The target is an antitoxin of the MqsA family, from a type II toxin-antitoxin system. Its site combines a cysteine-bearing loop near the N-terminus, several strands and one face of a helix.

Target sequence: MAHNYGDCSFCGGEVKEQRVELEYRYKGQLYLFENVPVGVCQQCGEKFLTAEVAKIIEHMVKTKQKWDKTITVPVAVFHKSAIV

Starting antibody Fv: VH: QVQLVESGGGVVRPGRSLRLSCAASGFTFSSYVMNWVRQAPGKGLEWVAYITRGGRKAYYRDSVKGRFTISRDDSKNTLYLQMNSLRTEDTAVYYCARQSHIKIGGFAVLTGLDVWGLGTTVTVSS VL: DIVMTQSPLSLSVTPGEPASISCRSSQSLDYLDGKAFLDWYLQKPGHSPQLLIYLSSNRASGVPDRFSGSGSGTEYTLKISRVEAEDVGVYYCMQNLQRPYTFGQGTKLEIK

Backbone model:
């Protein structure tokens, strides 16, 4: 997939592609995407997701029935006395 | 109180120049992308240009490209629009506007024009 | 350029009644999390524009909750649940997905 990021919309610096891990929540469910192409501005460090990639991610969570893998995430509940 | 105040409008003949200024106060001016938007008499809103933080890049609507120059001086908290080779179709109220931003999932997103000035009127007539 | 088309171009509303304004884009404005690059602005008579809604559904600071934005793809709607006299003016949608930013033609709201 080819992605043209252009200049940074915030500072005008050069934007280069990086491959990142992305967490995405949809209808209360947490999804993890690996190897996602994103733009990173070399001048100011801001990160950009193109509308094309965003559309693909949303399509996957809406229609995908089988996922490549799953992970287990520990959950802690914060209580009044938890700071003791 | 966040405020934008434009100045420099006036009546000029076609082919002449004007320079608009927009004084910003009440916020960190250097942190924001800034825009010019215009409105011809009795007409709708029309985006003109924006300039990035730090002033590195500027972008324009096609009809003003090569004639208008947007710039900023962050030390003076001031946005500028240099308008050369003015035409009758440039007649409008000119607003400066601050563009907001947020992050969605850690990704930077420019959002709405959340602060507008009062506008300055430019009339180009022979 | 992305063309923004509003309807209706004008409407008259009895105070206390709802109003609905539509905006259509020539291409999808969708982003992530059900957000879209679509704003709504109100220009009251004699005033500069003010931001009402950004990212299709987010109310700007100080905007009453009777204003709501919705939509996706190429179709967007601004709703006013109970119109008040102070809501008179011209409503504009604008896209900022790509440059040049483009506005709809405006919808004039009047009180009947």
């Amino acid at each position: 997939m080819a992605h043209n990021y252009g200049d940074c919309s915030f500072c005008g610096g050069e934007v280069k592609e990086q491959r990142v891990e992305l967490e995405y929540r949809y209808k209360g469910q947490l999804y993890l995407f690996e190897n996602v192409p994103v733009g990173v501005c070399q001048q100011c460090g801001e990160k950009f997701l193109t509308a094309e990639v965003a559309k693909i991610i949303e399509h996957m969570v809406k229609t995908k029935q089988k996922w490549d893998k799953t992970i287990t995430v520990p959950v802690a509940v914060f209580h009044k006395s938890a700071i003791v | 109180q966040v405020q934008l105040v434009e100045s420099g409008g006036g009546v000029v003949r076609p082919g002449r120049s004007l320079r608009l200024s927009c004084a910003a106060s009440g916020f960190t001016f250097s942190s924001y992308v800034m825009n010019w938007v215009r409105q011809a008499p009795g007409k709708g809103l029309e985006w003109v240009a924006y300039i990035t933080r730090g002033g590195r890049k500027a972008y324009y609507r096609d009809s003003v490209k090569g004639r208008f120059t947007i710039s900023r001086d962050d030390s003076k908290n001031t946005l500028y629009l240099q308008m050369n080779s003015l035409r009758t179709e440039d007649t409008a109220v000119y607003y400066c506007a601050r563009q907001s931003h947020i992050k969605i999932g850690g990704f930077a997103v420019l959002t709405g024009l959340d602060v507008w000035g009062l506008g300055t009127t430019v009339t180009v007539s022979s | 350029d992305i063309v923004m088309t509003q309807s209706p171009l004008s409407l008259s509303v009895t105070p206390g009644e709802p109003a609905s304004i539509s905006c259509r884009s020539s291409q999808s404005l969708d982003y992530l999390d059900g957000k879209a690059f679509l704003d709504w602005y109100l220009q009251k008579p004699g005033h500069s524009p003010q931001l009402l809604i950004y990212l299709s559904s987010n109310r700007a600071s100080g905007v009453p909750d009777r204003f709501s934005g919705s939509g996706s793809g190429t179709e967007y709607t601004l709703k006013i649940s109970r119109v008040e006299a102070e809501d008179v003016g011209v409503y504009y949608c604008m896209q900022n997905l790509q440059r040049p930013y483009t506005f709809g033609q405006g919808t004039k709201l009047e009180i009947k």

All structures here are computed, so every effect on binding is a prediction rather than a measurement. Numbering is sequential along each chain. Antibody residues are marked heavy or light, and unmarked residues belong to the target. Each mutant is made from the baseline, the best design so far.

The first mutant combines heavy R56M and L110G. Heavy Arg56 lies against Cys11 and Gly12, and heavy Leu110 against Ser9 and Phe10. With these mutations, the predicted association seems to deteriorate, and both are dropped. Methionine keeps only Gly12, glycine makes no lasting contact, and heavy Tyr50 loses its hydrogen bond to the Ser9 backbone. Thinner coverage of the target loop is the likely cost.

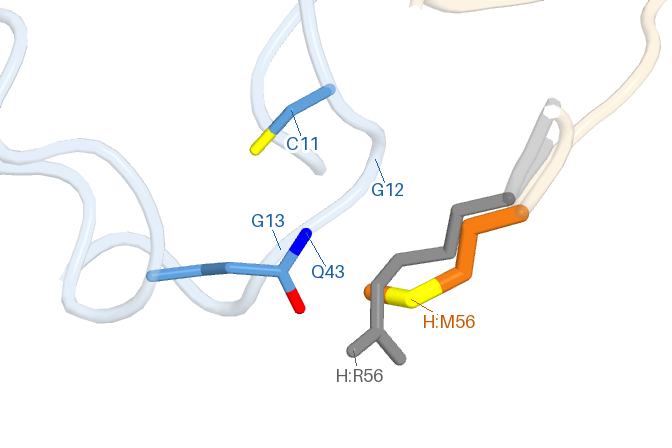
Heavy R56M near Cys11, Gly12 and Gln43, with the old side chain gray, the new one orange and target residues blue. Throughout, dashed lines are the polar contacts of just the one model drawn; the discussion ignores those that don't recur across predictions.

Heavy H101Y and K103Y replace a histidine resting on Phe10 and a lysine salt-bridged to Glu46. This mutant is predicted to bind more avidly, and becomes the baseline. Heavy Tyr101 still meets Phe10, while heavy Tyr103 both packs against Glu46 and hydrogen-bonds to it. Light Tyr31 gains contacts with Ala51 and the Leu49 backbone, though heavy Tyr50 loses its Ser9 bond and light Leu32 leaves Leu49. Broader aromatic surfaces may help, but neither tyrosine is tested alone.

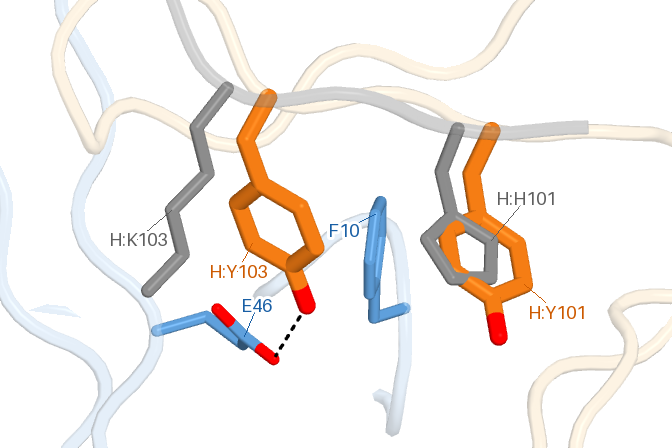
Heavy H101Y and K103Y with Phe10 and Glu46.

Heavy G105Y puts a side chain on a CDR-H3 glycine that has no steady partner. The modelled hold on the target tightens, and the mutation is kept. The tyrosine lies against Leu22 and Tyr24 and hydrogen-bonds to the Arg25 backbone, probably helping by extending the interface along this strand.

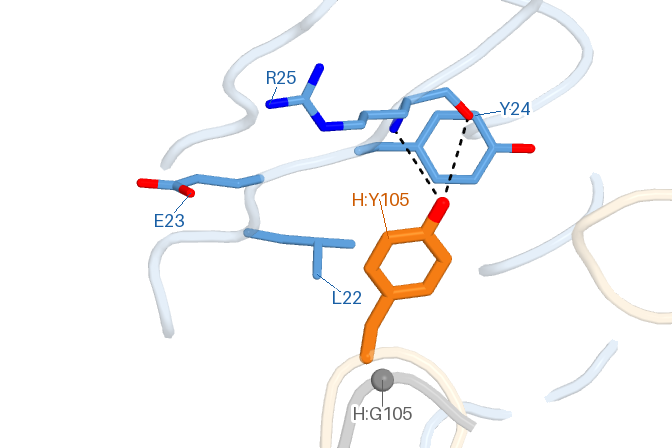
Heavy G105Y beside the target strand from Leu22 to Arg25.

Light A36S changes a CDR-L1 residue that does not engage the target. The computed complex appears as stable as the baseline, so alanine stays. Serine finds no partner either, which may explain the indifference, although heavy Tyr105 slips off Leu22.

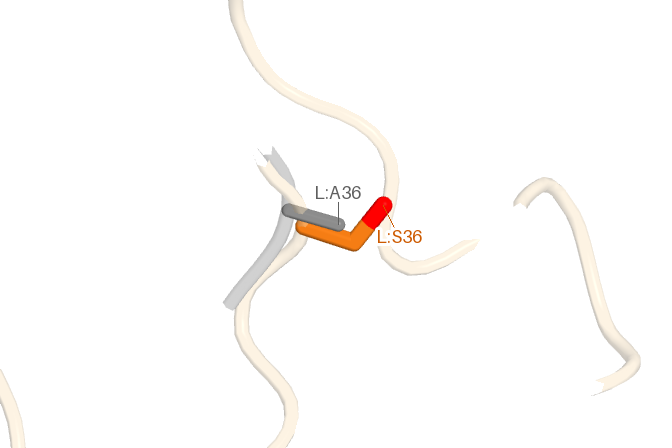
Light A36S, with no target residue near enough to draw.

Heavy R56V, Y103H and G106E come together. The arginine now touches Cys11 and Gly12 and hydrogen-bonds to Gln43, the tyrosine holds Glu46, and the glycine grazes Lys47. According to the model, the set likely diminishes binding, and it is discarded. The glutamate forms a salt bridge with Lys47, but valine reaches only Gly12, and histidine bonds to Glu46 without packing against it. Heavy Thr52 also loses its bond to the Cys11 backbone. These losses apparently outweigh the new ion pair.

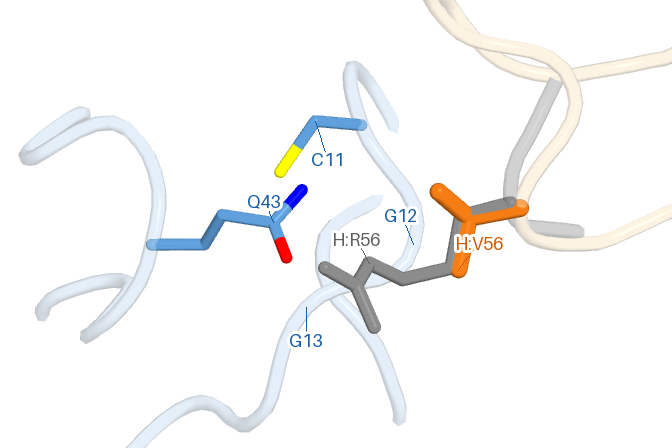
Heavy R56V near Cys11, Gly12 and Gln43.

Heavy A58S alters a CDR-H2 position with no regular target contact. The predicted association seems to hold, and the baseline stands. The added hydroxyl finds nothing on the target, and heavy Tyr105 again leaves Leu22 without evident cost.

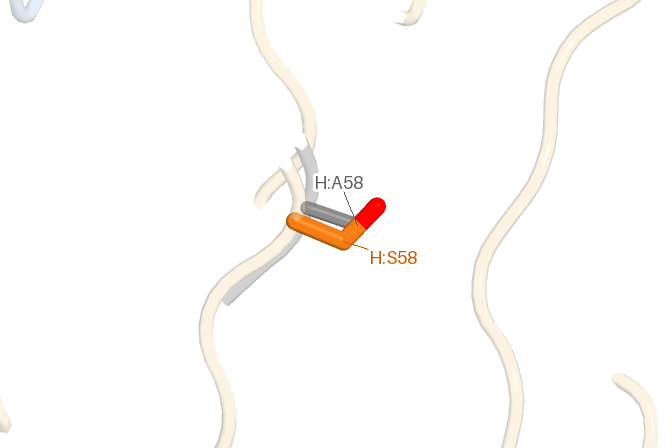
Heavy A58S, with no target residue within drawing range.

Heavy R56S, K57R and Y105I replace the arginine at Gln43, a lysine paired with Asp7, and the tyrosine on the strand. The mutant is expected to bind less avidly and is set aside. Heavy Arg57 preserves the salt bridge, and it and the serine bond to the loop backbone. However, the old arginine's packing and Gln43 bond vanish, and isoleucine retains only Leu22. Either shortened side chain could be responsible.

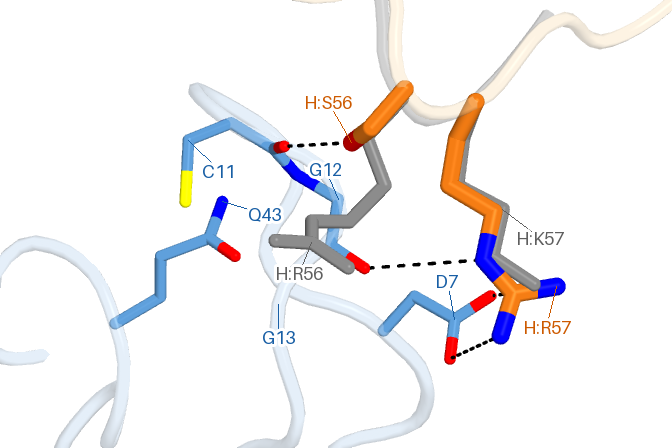
Heavy R56S and K57R with Asp7, Cys11, Gly12 and Gln43.

Light S57F enlarges a CDR-L2 serine outside the contact surface. The modelled hold is unchanged, and serine is retained. Even the large ring makes no steady contact, so it presumably has nothing to add.

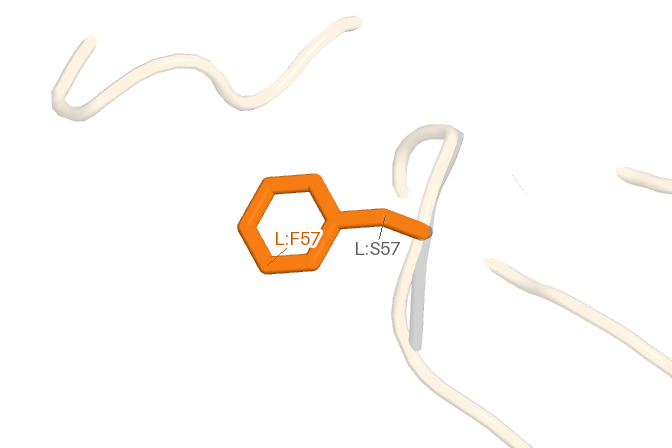
Light S57F, with no target residue close enough to show.

Heavy Y103R and F107M change the partner of Glu46 and a phenylalanine nestled among Leu22, Val38, Lys47, Phe48 and Leu49. The predicted complex appears far less stable, and neither is kept. Arginine forms a salt bridge with Glu46, but methionine misses Leu22 and Phe48, and light Tyr31 loses Ala51 and its Leu49 bond. A flexible chain probably fills this largely hydrophobic patch less well than a ring, though losing the tyrosine may also matter.

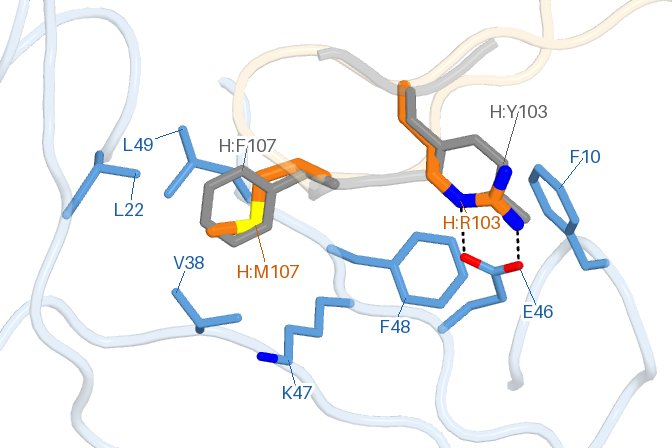
Heavy Y103R and F107M amid Leu22, Val38, Glu46, Lys47, Phe48 and Leu49.

Heavy Y105D, G106W and A108M alter the strand-facing tyrosine, the glycine by Lys47, and an alanine touching Phe10, Glu46 and Phe48. The model suggests greatly diminished binding, so the baseline remains. Aspartate only brushes Tyr24 and tryptophan only brushes Lys47, while methionine keeps the alanine's contacts, including a backbone hydrogen bond with Lys47. Losing the strand contacts is a plausible cause, and the added bulk may strain the loop.

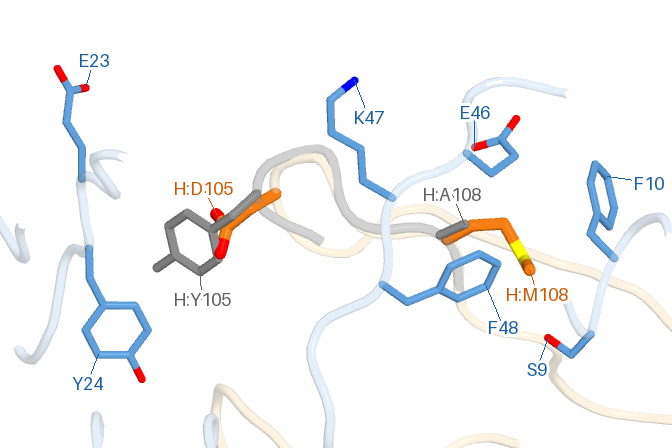
Heavy Y105D and A108M with Phe10, Tyr24, Glu46, Lys47 and Phe48.

Light L32N replaces a leucine that touches Tyr24, Ala54 and Glu58. The computed hold loosens sharply, and the mutation is dropped. Asparagine leaves Tyr24 and sits against Ala54, Lys55 and Glu58 on the helix. Light Asp33 gains a salt bridge with Lys62, but packing is lost elsewhere. This single change suggests that the space between strand and helix prefers a sizeable nonpolar group.

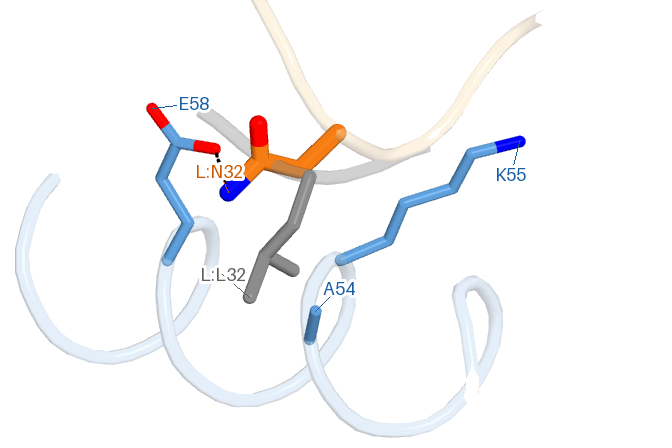
Light L32N by Ala54, Lys55 and Glu58, with the old binder laid onto the new pose.

Light L32F and D33G change that leucine and its neighbour, an aspartate whose backbone bonds to the like-charged Glu58. The mutant is predicted to bind about as the baseline does, and is not adopted. Phenylalanine adds Leu49 and Ile57, and glycine keeps the backbone bond without the charge, while light Tyr31 loses Ala54. The contacts do not explain why no benefit follows.

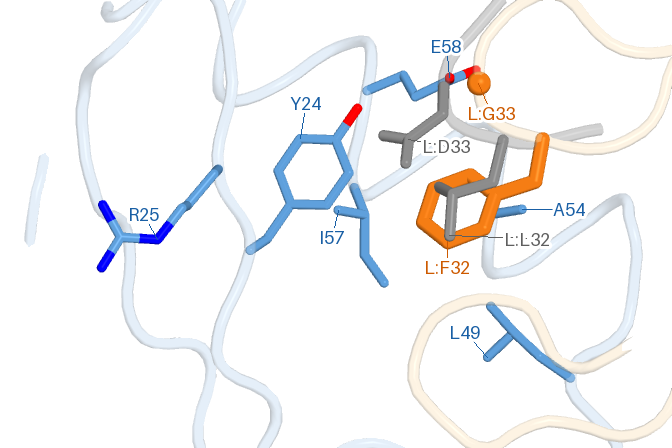
Light L32F and D33G with Tyr24, Leu49, Ala54, Ile57 and Glu58.

Heavy I102T joins light L32F and L97K. Heavy Ile102 has no steady partner, light Leu32 spans Tyr24 and the helix, and light Leu97 skims Ala51. The modelled complex appears more stable, and all three enter the baseline. Phenylalanine adds Leu49 as light Tyr31 gives up packing there and at Ala54. Threonine and lysine make no lasting contact. The ring may fill the space better, but it brought no gain alongside light D33G, so the credit cannot be assigned.

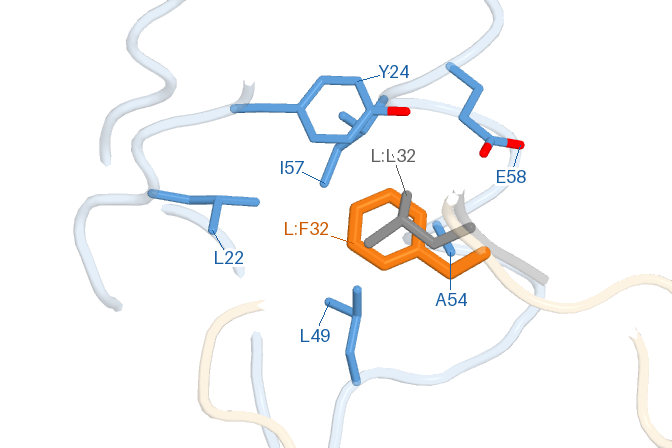
Light L32F among Tyr24, Leu49, Ala54 and Glu58.

Heavy T52S trims a methyl group from a threonine lying along Phe10, Cys11 and Gly12. By the model's account, it likely has little effect on binding, and threonine stays. Serine packs only against Cys11 but retains the hydrogen bond to its backbone, while heavy Arg53 loses its Glu46 salt bridge. The hydroxyl may matter more than the methyl.

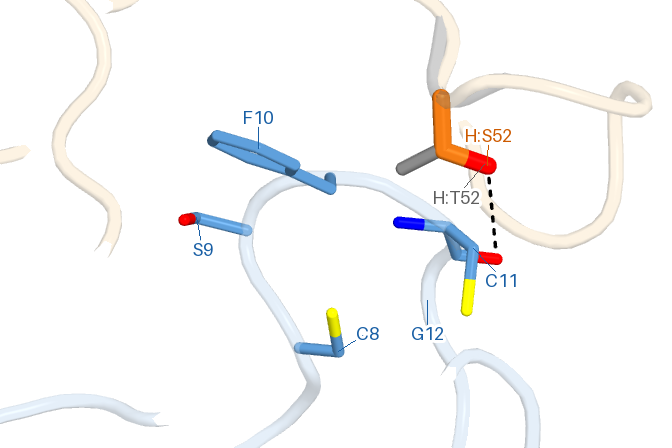
Heavy T52S against the target loop from Cys8 to Gly12.

Heavy L110N and light F32P replace the leucine on Ser9 and Phe10 and the ring between Tyr24 and the helix. The predicted association deteriorates severely, and both are discarded. Asparagine disengages, proline touches only Ala54, and light Tyr31 loses Ala51 and its Leu49 bond. Stripping nonpolar packing from separate parts of the site probably accounts for this.

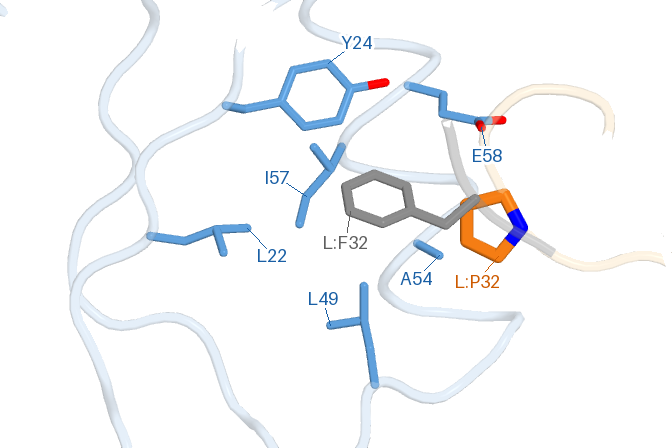
Light F32P with Tyr24, Leu49, Ala54 and Glu58.

Heavy Y50F and G106P accompany light D33E. The old residues respectively graze Ser9, graze Lys47 and bond through the backbone to Glu58. This mutant is expected to bind far less avidly and is not kept. Phenylalanine and proline remain marginal contacts, and glutamate keeps the backbone bond and reaches Tyr24. Heavy Tyr105, however, loses Tyr24 and its Arg25 bond, perhaps because proline constrains the loop or glutamate competes for the space.

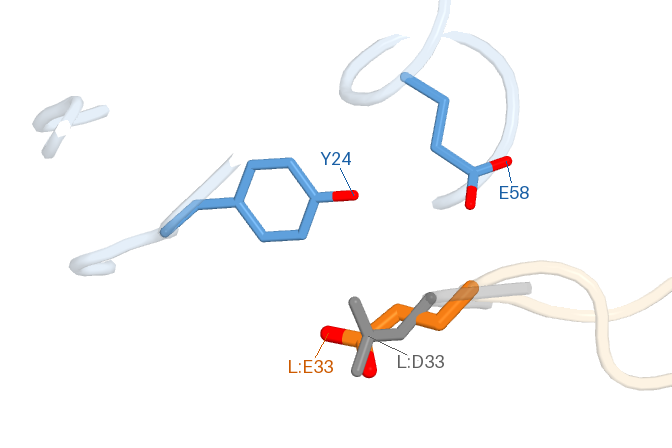
Light D33E with Tyr24 and Glu58.

The best design carries heavy H101Y, I102T, K103Y and G105Y with light L32F and L97K, and is predicted to bind far better than the start.

Final sequence: VH: QVQLVESGGGVVRPGRSLRLSCAASGFTFSSYVMNWVRQAPGKGLEWVAYITRGGRKAYYRDSVKGRFTISRDDSKNTLYLQMNSLRTEDTAVYYCARQSYTYIYGFAVLTGLDVWGLGTTVTVSS VL: DIVMTQSPLSLSVTPGEPASISCRSSQSLDYFDGKAFLDWYLQKPGHSPQLLIYLSSNRASGVPDRFSGSGSGTEYTLKISRVEAEDVGVYYCMQNKQRPYTFGQGTKLEIK

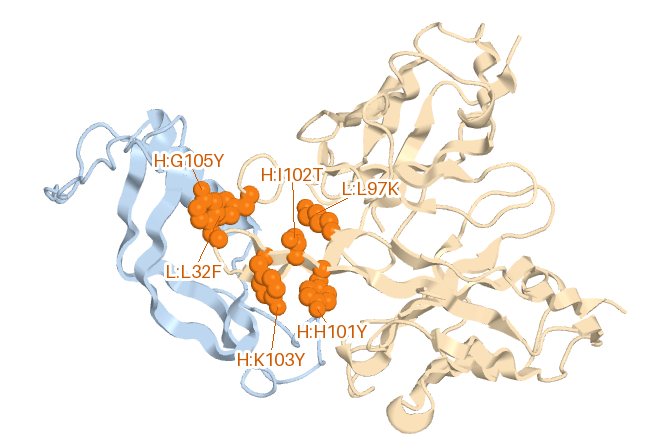
The final complex, with the target pale blue, the binder pale orange and changed side chains as orange spheres.

The predictions favor an aromatic CDR-H3: heavy Tyr105 on the strand around Tyr24, heavy Phe107 in the hydrophobic patch, and heavy Tyr101 and Tyr103 at Phe10 and Glu46. Light position 32 wants a large nonpolar side chain, leucine or phenylalanine. The target loop is best covered by heavy Leu110 and Arg56, with a hydroxyl at heavy 52 and a positive charge at heavy 57 facing Asp7. The preferences at heavy 105 and light 32 are the firmest, because single mutations support them.

The same predictions argue against shrinking the main packing residues, trading them for charged or small polar groups, or replacing heavy Gly106, although that glycine is changed only in combinations. New salt bridges do not rescue lost packing in these mutants, and lone mutations outside the contact surface leave predicted binding about the same.